Variants of a minibinder against a GNAT family acetyltransferase

The target was an acetyltransferase (GNAT) family protein from Bacteroidota.

Target sequence: MPSQISGLSKQTLPVYQIKTGYANMQVTAIHQYLSQQSYWAGGIPLETVDTALKNSFCIGAFTENKQVGFARLITDYSTFAYLADVYILENHRKQGLSKAMMTHLMELPWVGSLRRLMLATKDAHELYRQFGFGSPLKPELLMEITRPGIYLKKKQ

Starting binder sequence: QLSGRERAKLARDIRITEAEIAQVERQMVKAKNPPGPESEEEKEIRSDHLANLRRQRSALQAFLARLKAQQ

Backbone model:
Amino acid sequence: MPSQISGLSKQTLPVYQIKTGYANMQVTAIHQYLSQQSYWAGGIPLETVDTALKNSFCIGAFTENKQVGFARLITDYSTFAYLADVYILENHRKQGLSKAMMTHLMELPWVGSLRRLMLATKDAHELYRQFGFGSPLKPELLMEITRPGIYLKKKQ
Amino acid sequence: QLSGRERAKLARDIRITEAEIAQVERQMVKAKNPPGPESEEEKEIRSDHLANLRRQRSALQAFLARLKAQQ
């Protein structure tokens, strides 16, 4: 039987890099994920994503010059931050990338000086507990307005 | 007043914060030099982005000043 190794190079593990700042973000790739695959931002316009990233502290995971992970802090750099839009592309999950991005964020001295860090998560509670997140001490003090489907076209 | 360990941490925090400011300044240079012609709307969006980067730099500079005051 012919070998499946003919003409193949030796397989190597992906090498990942963590980068910060809007200038390093691949906005089109982020938009594609948020708009088409996320459960929280389906249909979000490219211009809305670009504006959000320009007004946030951005962090990403990269391999071979491609962005494979993203997160952002909505923040004033001084008192408060909300961690938003965290994702890793499916083919790159279970490589510790969410932990790597969180580790980088928590090592920033100005992040450590904030009075409050918040997030919402559907299914990653154990990840964030490793960094000191927990349930709100007084959840009854939190209020919201939600607008489900805001990015989706209405039917006539 | 500060222990050797505390001085080392403070020095690291200063270096990291200075690197953060430098990164913001690089983003400002990029934003000031758009790659081509812009519509009036695109100019306004770029102006707002520059204003946000200036606020970010200002906040980090204030934080850096507090760190340096502890030396």
């Amino acid at each position: 039987m012919p070998s499946q190794i003919s003409g193949l190079s030796k397989q190597t593990l992906p090498v990942y890099q963590i980068k910060t700042g809007y200038a390093n973000m691949q906005v089109t790739a982020i938009h594609q994920y948020l708009s088409q695959q996320s459960y929280w931002a389906g249909g979000i316009p490219l211009e809305t994503v670009d504006t959000a990233l320009k007004n946030s502290f951005c962090i990403g995971a990269f391999t071979e010059n491609k962005q494979v992970g993203f997160a952002r802090l909505i923040t004033d750099y001084s008192t408060f931050a909300y961690l938003a839009d965290v994702y890793i592309l499916e083919n790159h999950r279970k490589q510790g990338l969410s932990k790597a991005m969180m580790t980088h964020l928590m090592e920033l001295p100005w992040v450590g000086s904030l009075r409050r860090l918040m997030l919402a998560t559907k299914d990653a509670h154990e990840l964030y507990r490793q960094f000191g997140f927990g349930s709100p001490l007084k959840p009854e003090l939190l209020m919201e307005i939600t607008r489900p489907g805001i990015y989706l076209k209405k039917k006539q | 007043q500060l222990s050797g360990r505390e001085r080392a941490k403070l020095a690291r925090d200063i270096r990291i914060t200075e690197a953060e400011i430098a990164q913001v300044e690089r983003q400002m240079v990029k934003a000031k030099n758009p790659p081509g012609p812009e519509s009036e709307e695109e100019k306004e969006i770029r102006s707002d982005h520059l204003a946000n980067l200036r606020r970010q730099r200002s906040a980090l500079q204030a934080f850096l000043a507090r760190l340096k005051a502890q030396q």

All structures and effects on binding reported here were computational predictions, not experimental measurements.

Step 1. Mutation of binder phenylalanine 63 to leucine was disfavored by the calculation. From helix 2, the phenyl ring had rested against Pro109, Trp110 and Ser113 of the target. The smaller leucine may have covered this patch less well in this parent, but the variant could not be placed reliably. The starting design remained the parent.

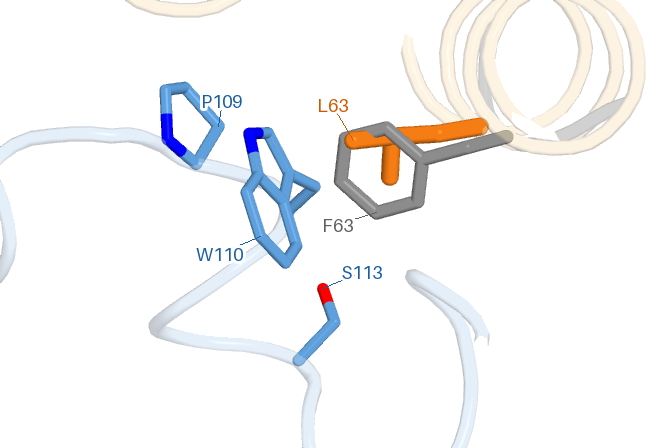
Phenylalanine 63 (old side chain, gray) to leucine (new, orange), with target Pro109, Trp110 and Ser113 in blue. Each close-up shows one of several predicted models, with close polar atoms joined by dashes; only those that persist from model to model count as bonds in the text.

Step 2. Changing aspartate 13 to glutamate was strongly disfavored, and the parent was kept. Asp13, in helix 1, had lain against target Pro109. Since the charge was conserved, the extra methylene was the likely difficulty, although no dependable model of the complex emerged to show why.

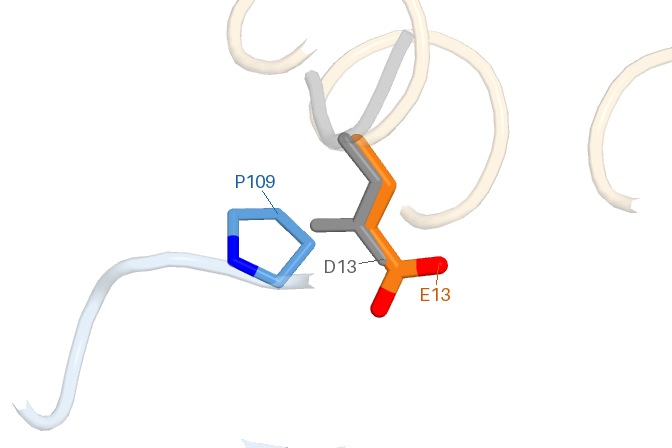
Aspartate 13 to glutamate, beside target Pro109.

Step 3. Glutamate 20 to glutamine was disfavored and was not retained. In the parent, this helix 1 side chain met Phe57 and Leu108 of the target. Glutamine is similar in size but neutral, which suggested that the carboxylate itself mattered. The variant's binding mode was uncertain.

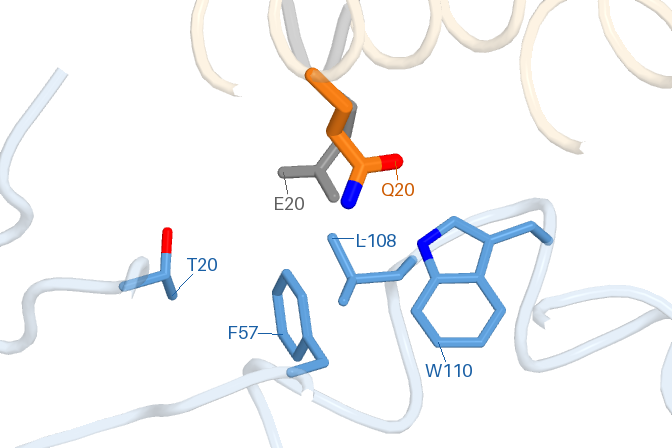
Glutamate 20 to glutamine, with target Thr20, Phe57, Leu108 and Trp110.

Step 4. Isoleucine 45 to arginine was favored by the calculation and gave a new parent. The isoleucine, in helix 2, had only grazed target Lys54, whereas arginine brought a positive charge close to that lysine. Like charges ordinarily repel, so this contact did not explain the predicted gain.

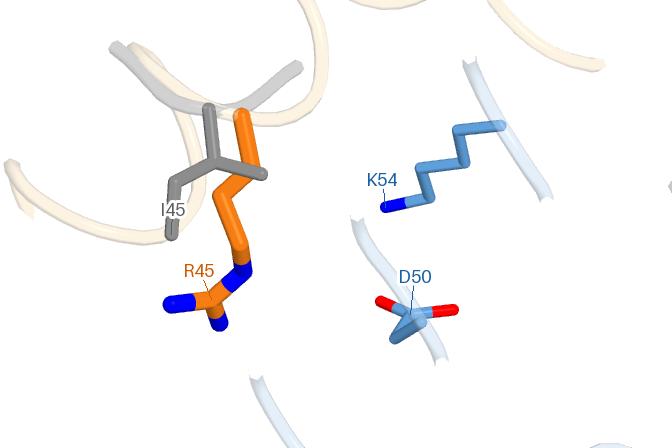
Isoleucine 45 to arginine, with target Asp50 and Lys54.

Step 5. Mutation of isoleucine 16 to asparagine was disfavored relative to the Arg45 parent, which was kept. Ile16 of helix 1 had made a nonpolar contact with the ring of target Pro109. A polar amide was presumably a poorer partner for that ring, though the new complex was too uncertain to inspect.

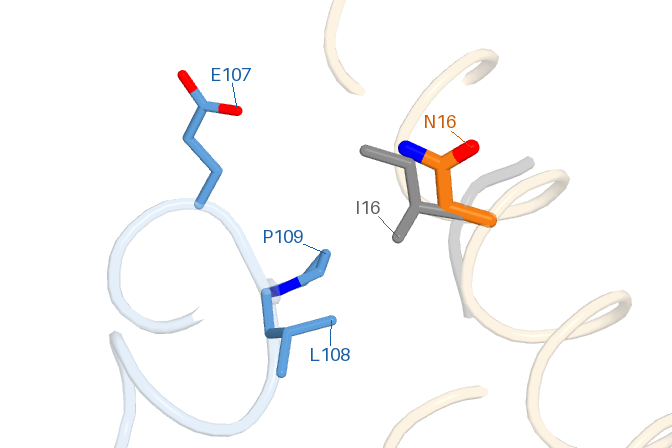
Isoleucine 16 to asparagine, with target Glu107, Leu108 and Pro109.

Step 6. Glutamate 20 to tyrosine was strongly disfavored and was discarded. In this parent, Glu20 touched target Leu108 and formed a hydrogen bond with target Trp110, whose indole NH is a good partner for a carboxylate. A bulky phenol probably could not reproduce that arrangement, and no reliable placement of the binder was obtained.

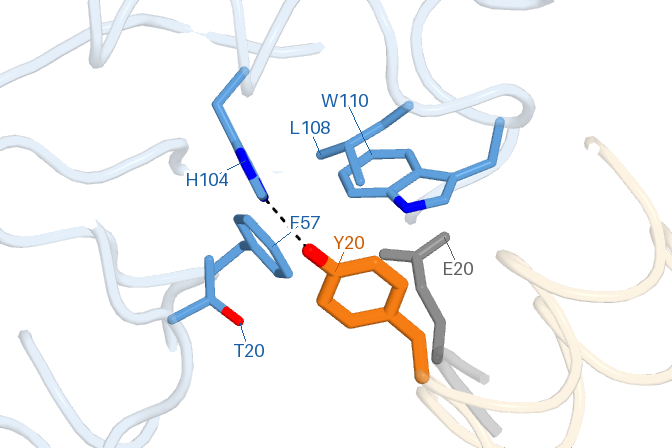
Glutamate 20 to tyrosine, with target Thr20, Phe57, His104, Leu108 and Trp110.

Step 7. Glutamate 20 to threonine and lysine 30 to arginine, made together in helix 1, were disfavored. The short threonine lost the hydrogen bond to target Trp110 and scarcely reached that residue, Phe57 or Leu108. Arg30 lay against target Ala23, which lysine had only brushed, and hydrogen-bonded to its backbone. Elsewhere, binder Arg12 gained a salt bridge with target Glu107, and binder Leu60 met target Tyr77. Given steps 3 and 6, losing Glu20 plausibly outweighed these additions, but the mutations were not separated. Neither was retained.

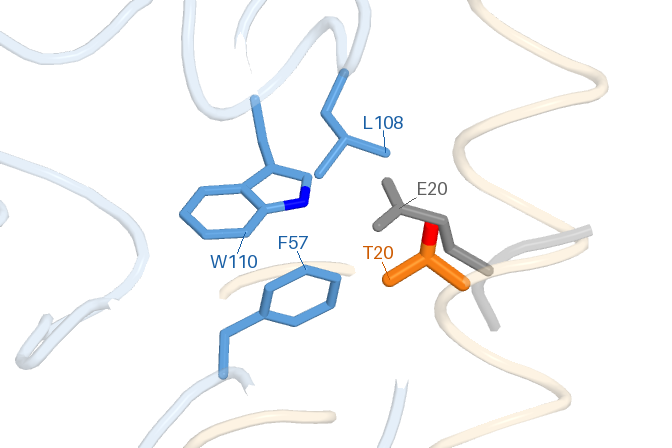
Glutamate 20 to threonine, with target Phe57, Leu108 and Trp110.

Step 8. When asparagine 52 was changed to leucine, the calculation strongly disfavored the result, and the parent stood. From helix 2, Asn52 had hydrogen-bonded to the backbone of target Lys54. Leucine has a comparable shape but no polar group, so the loss of that bond was a likely cause. Its own contacts could not be assigned with confidence.

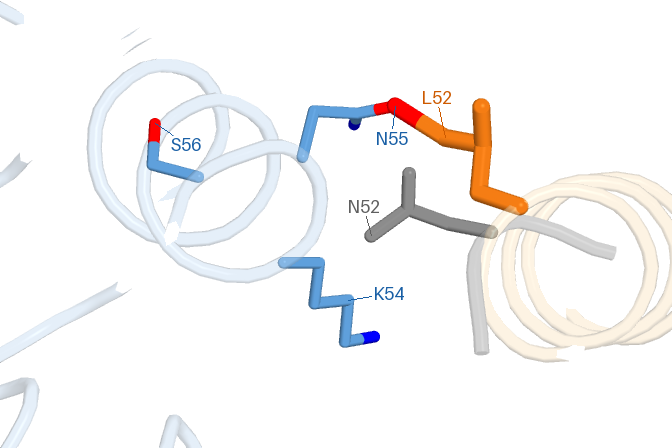
Asparagine 52 to leucine, with target Lys54, Asn55 and Ser56.

Step 9. Lysine 30 to valine was essentially neutral and was not adopted. Lysine had made only marginal contact with target Ala23, and valine made no consistent contact, as expected of a peripheral position. A salt bridge appeared between binder Arg45 and target Glu47 without any evident net benefit.

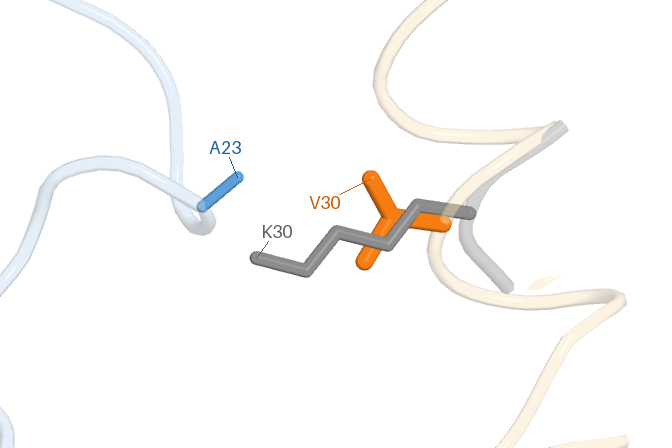
Lysine 30 to valine, with target Ala23.

Step 10. The combination of glutamine 27 to glutamate and glutamine 56 to methionine was favored, and both were carried forward. In helix 1, Glu27 kept the contacts with target Gly21 and Ala23 and added hydrogen bonds to the backbone of Tyr22 and Ala23, where NH groups can donate to a carboxylate. In helix 2, Met56 gave up glutamine's hydrogen bond to target Tyr77 but lay against both that residue and Phe57, an aromatic surface suited to a flexible nonpolar chain. Binder Arg45 also gained a salt bridge with target Asp50, while binder Asn52 met target Asn55 and hydrogen-bonded to Tyr77. Neither mutation could be credited alone.

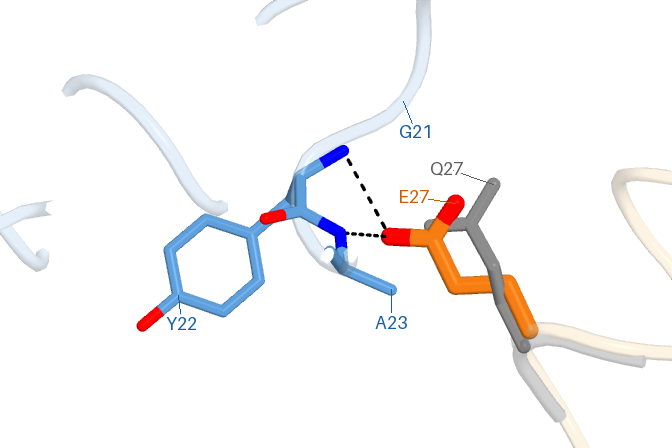
Glutamine 27 to glutamate, with target Gly21, Tyr22 and Ala23.

Step 11. Phenylalanine 63 to leucine was favored by the calculation and entered the parent. Leucine preserved the contacts with target Pro109 and Trp110 but not Ser113, and binder Asn52 gained a hydrogen bond to the backbone of target Ser56. The same mutation had been disfavored in step 1, before Glu27, Arg45 and Met56 were present. With those additional anchors, a smaller side chain may have let helix 2 settle more closely.

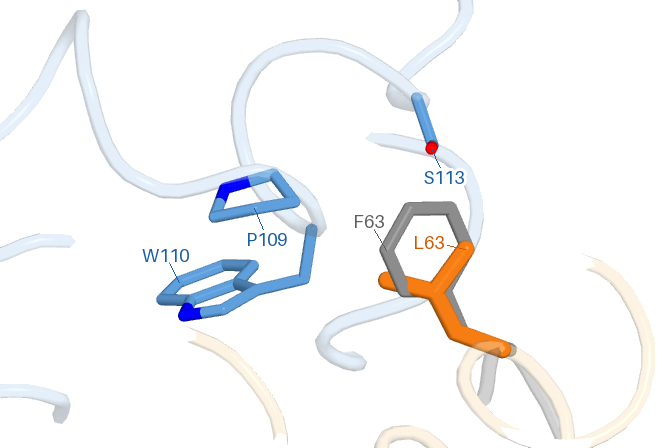
Phenylalanine 63 to leucine, beside target Pro109, Trp110 and Ser113.

Step 12. Mutation of glutamate 27 to phenylalanine was strongly disfavored, leaving the parent unchanged. Glu27 had sat against target Gly21 and Ala23; in the variant, the binder shifted and the ring merely skimmed target Lys54. Hydrogen bonds were lost from binder Glu20 to target Trp110, and from binder Gln23 and Asn52 to the target backbone at Thr20 and Ser56, respectively. The site apparently could not accommodate a large aromatic group without disturbing both helices.

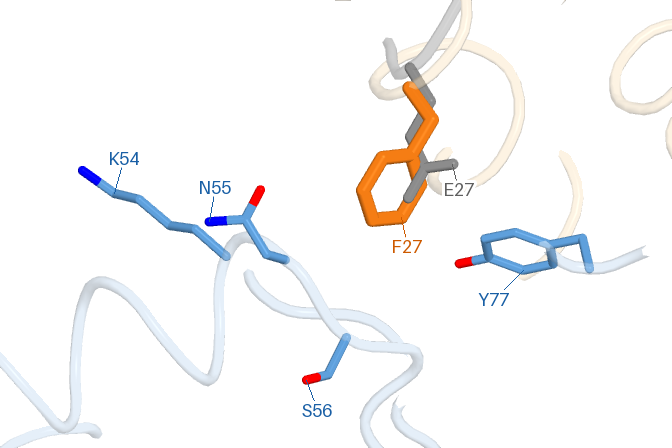
Glutamate 27 to phenylalanine, with the old binder superimposed on the new pose and target Lys54, Asn55, Ser56 and Tyr77 drawn.

Step 13. Leucine 60 to tyrosine proved strongly disfavored and was dropped. This helix 2 leucine had rested on target Trp110. Tyrosine kept that contact, reached target Tyr77 and hydrogen-bonded to Trp110, but the bond between binder Glu20 and Trp110 disappeared. The phenol may have displaced a better partner for the indole, at a cost that its added contacts did not repay.

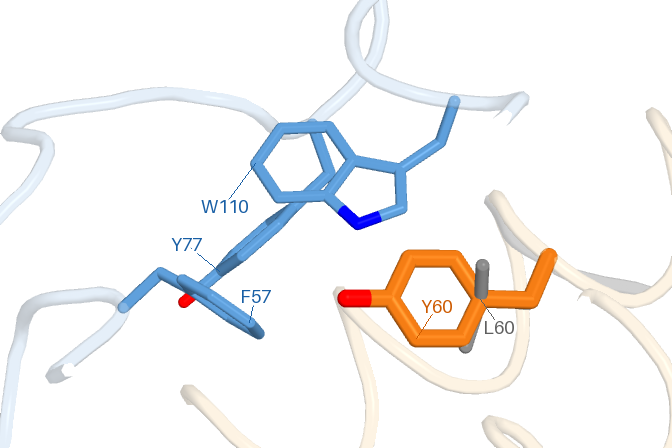
Leucine 60 to tyrosine, with target Phe57, Tyr77 and Trp110.

Step 14. Glutamate 27 to aspartate was paired with leucine 63 to glutamate, and the calculation strongly disfavored the pair. The shorter Asp27 hardly reached target Gly21 and Ala23, and binder Gln23 lost its hydrogen bonds to the side chain and backbone of target Thr20. Glu63 hydrogen-bonded to target Ser113 but put a charged residue against the largely nonpolar Pro109 and Trp110. Either mutation, or both, could have been responsible, and the parent was kept.

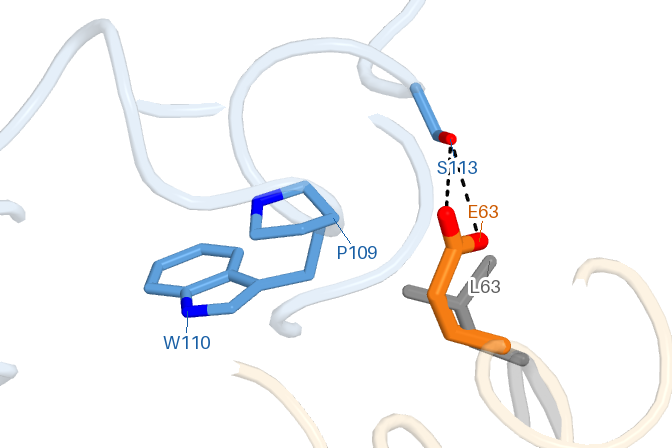
Leucine 63 to glutamate, with target Pro109, Trp110 and Ser113.

Step 15. Changing glutamate 41 to serine was favored, and the variant became the parent. Glu41, in helix 2, had no persistent contact with the target, and serine only just reached target Glu47. Binder Arg45, however, gained a salt bridge with Glu47. Removing a negative charge may have eased repulsion near this acidic residue; the bridge alone was a doubtful explanation, since it had also appeared in the neutral step 9.

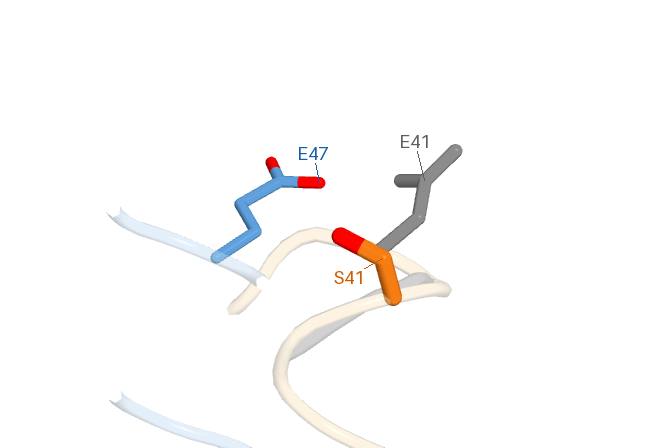
Glutamate 41 to serine, beside target Glu47.

Step 16. Together, isoleucine 16 to lysine and aspartate 48 to glutamate were disfavored, and neither was kept. Lys16 maintained contact with target Pro109 and added a salt bridge with Glu107. In helix 2, Asp48 had lightly touched target Thr51, Lys54 and Asn55, whereas Glu48 hydrogen-bonded to Asn55. These gains did not account for the outcome. A preference for a nonpolar residue at position 16 would agree with step 5, but was not isolated here.

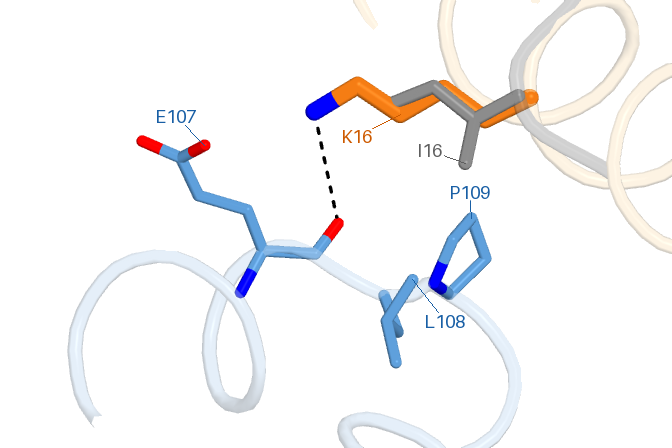
Isoleucine 16 to lysine, with target Glu107, Leu108 and Pro109.

Step 17. Arginine 12 to phenylalanine was strongly disfavored by the calculation, and the parent was retained. From helix 1, Arg12 had formed a salt bridge with target Glu107, while the uncharged ring found no lasting partner. Binder His49 gained a hydrogen bond to the backbone of target Lys54, but binder Glu20 and Asn52 lost theirs to target Trp110 and the Ser56 backbone, respectively. The salt bridge may therefore have helped to align the wider interface.

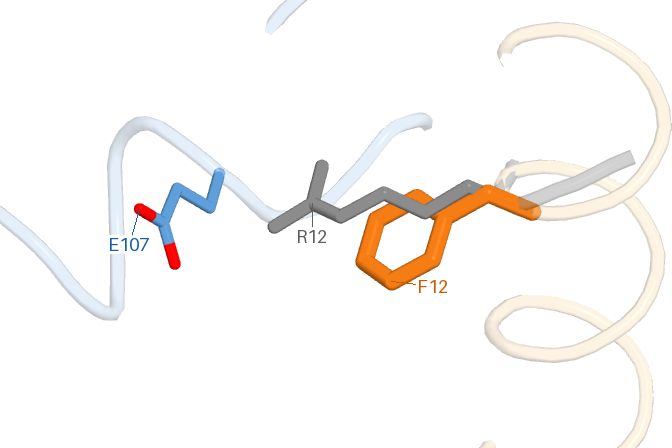
Arginine 12 to phenylalanine, with target Glu107.

The best design was that of step 15, which differed from the start by Glu27, Ser41, Arg45, Met56 and Leu63. It was strongly favored over the starting design, and its interface was predicted with confidence.

Final binder sequence: QLSGRERAKLARDIRITEAEIAQVEREMVKAKNPPGPESESEKERRSDHLANLRRMRSALQALLARLKAQQ

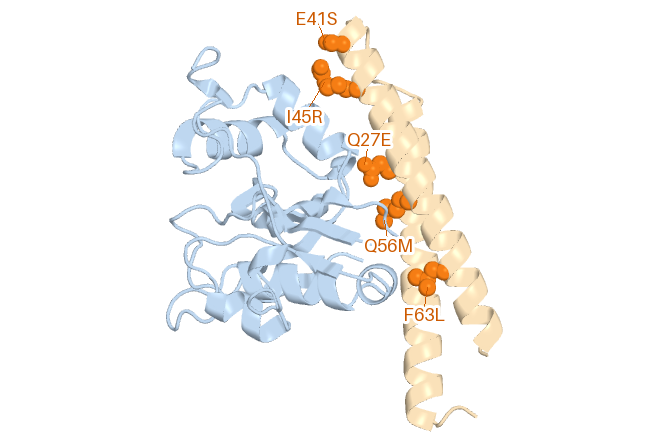
The final complex, with the target in pale blue, the binder in pale orange and the side chains that differ from the start as orange spheres.

On binder helix 1, the predictions favored arginine at position 12 to pair with target Glu107, and a short aspartate at 13 and nonpolar isoleucine at 16 against target Pro109. Glutamate was preferred at 20, bonding to target Trp110, and at 27, reaching the target backbone at Tyr22 and Ala23. Binder Gln23, never varied, hydrogen-bonded to target Thr20.

On helix 2, they favored arginine at 45 facing target Glu47 and Asp50, a small neutral residue at 41, and asparagine at 52 to bond with target Tyr77 and the backbone of Lys54 and Ser56. Nonaromatic, nonpolar side chains at 56, 60 and 63 covered target Phe57, Tyr77, Pro109 and Trp110, although Met56 was introduced only together with Glu27, and the benefit of Leu63 depended on the parent. Binder His49 and Ala59 also made contact but were untested.

The predictions argued against aromatic residues at binder positions 12, 20, 27 and 60, a longer acid at 13, polar residues at 16, and removal of the carboxylate at 20 or the amide at 52.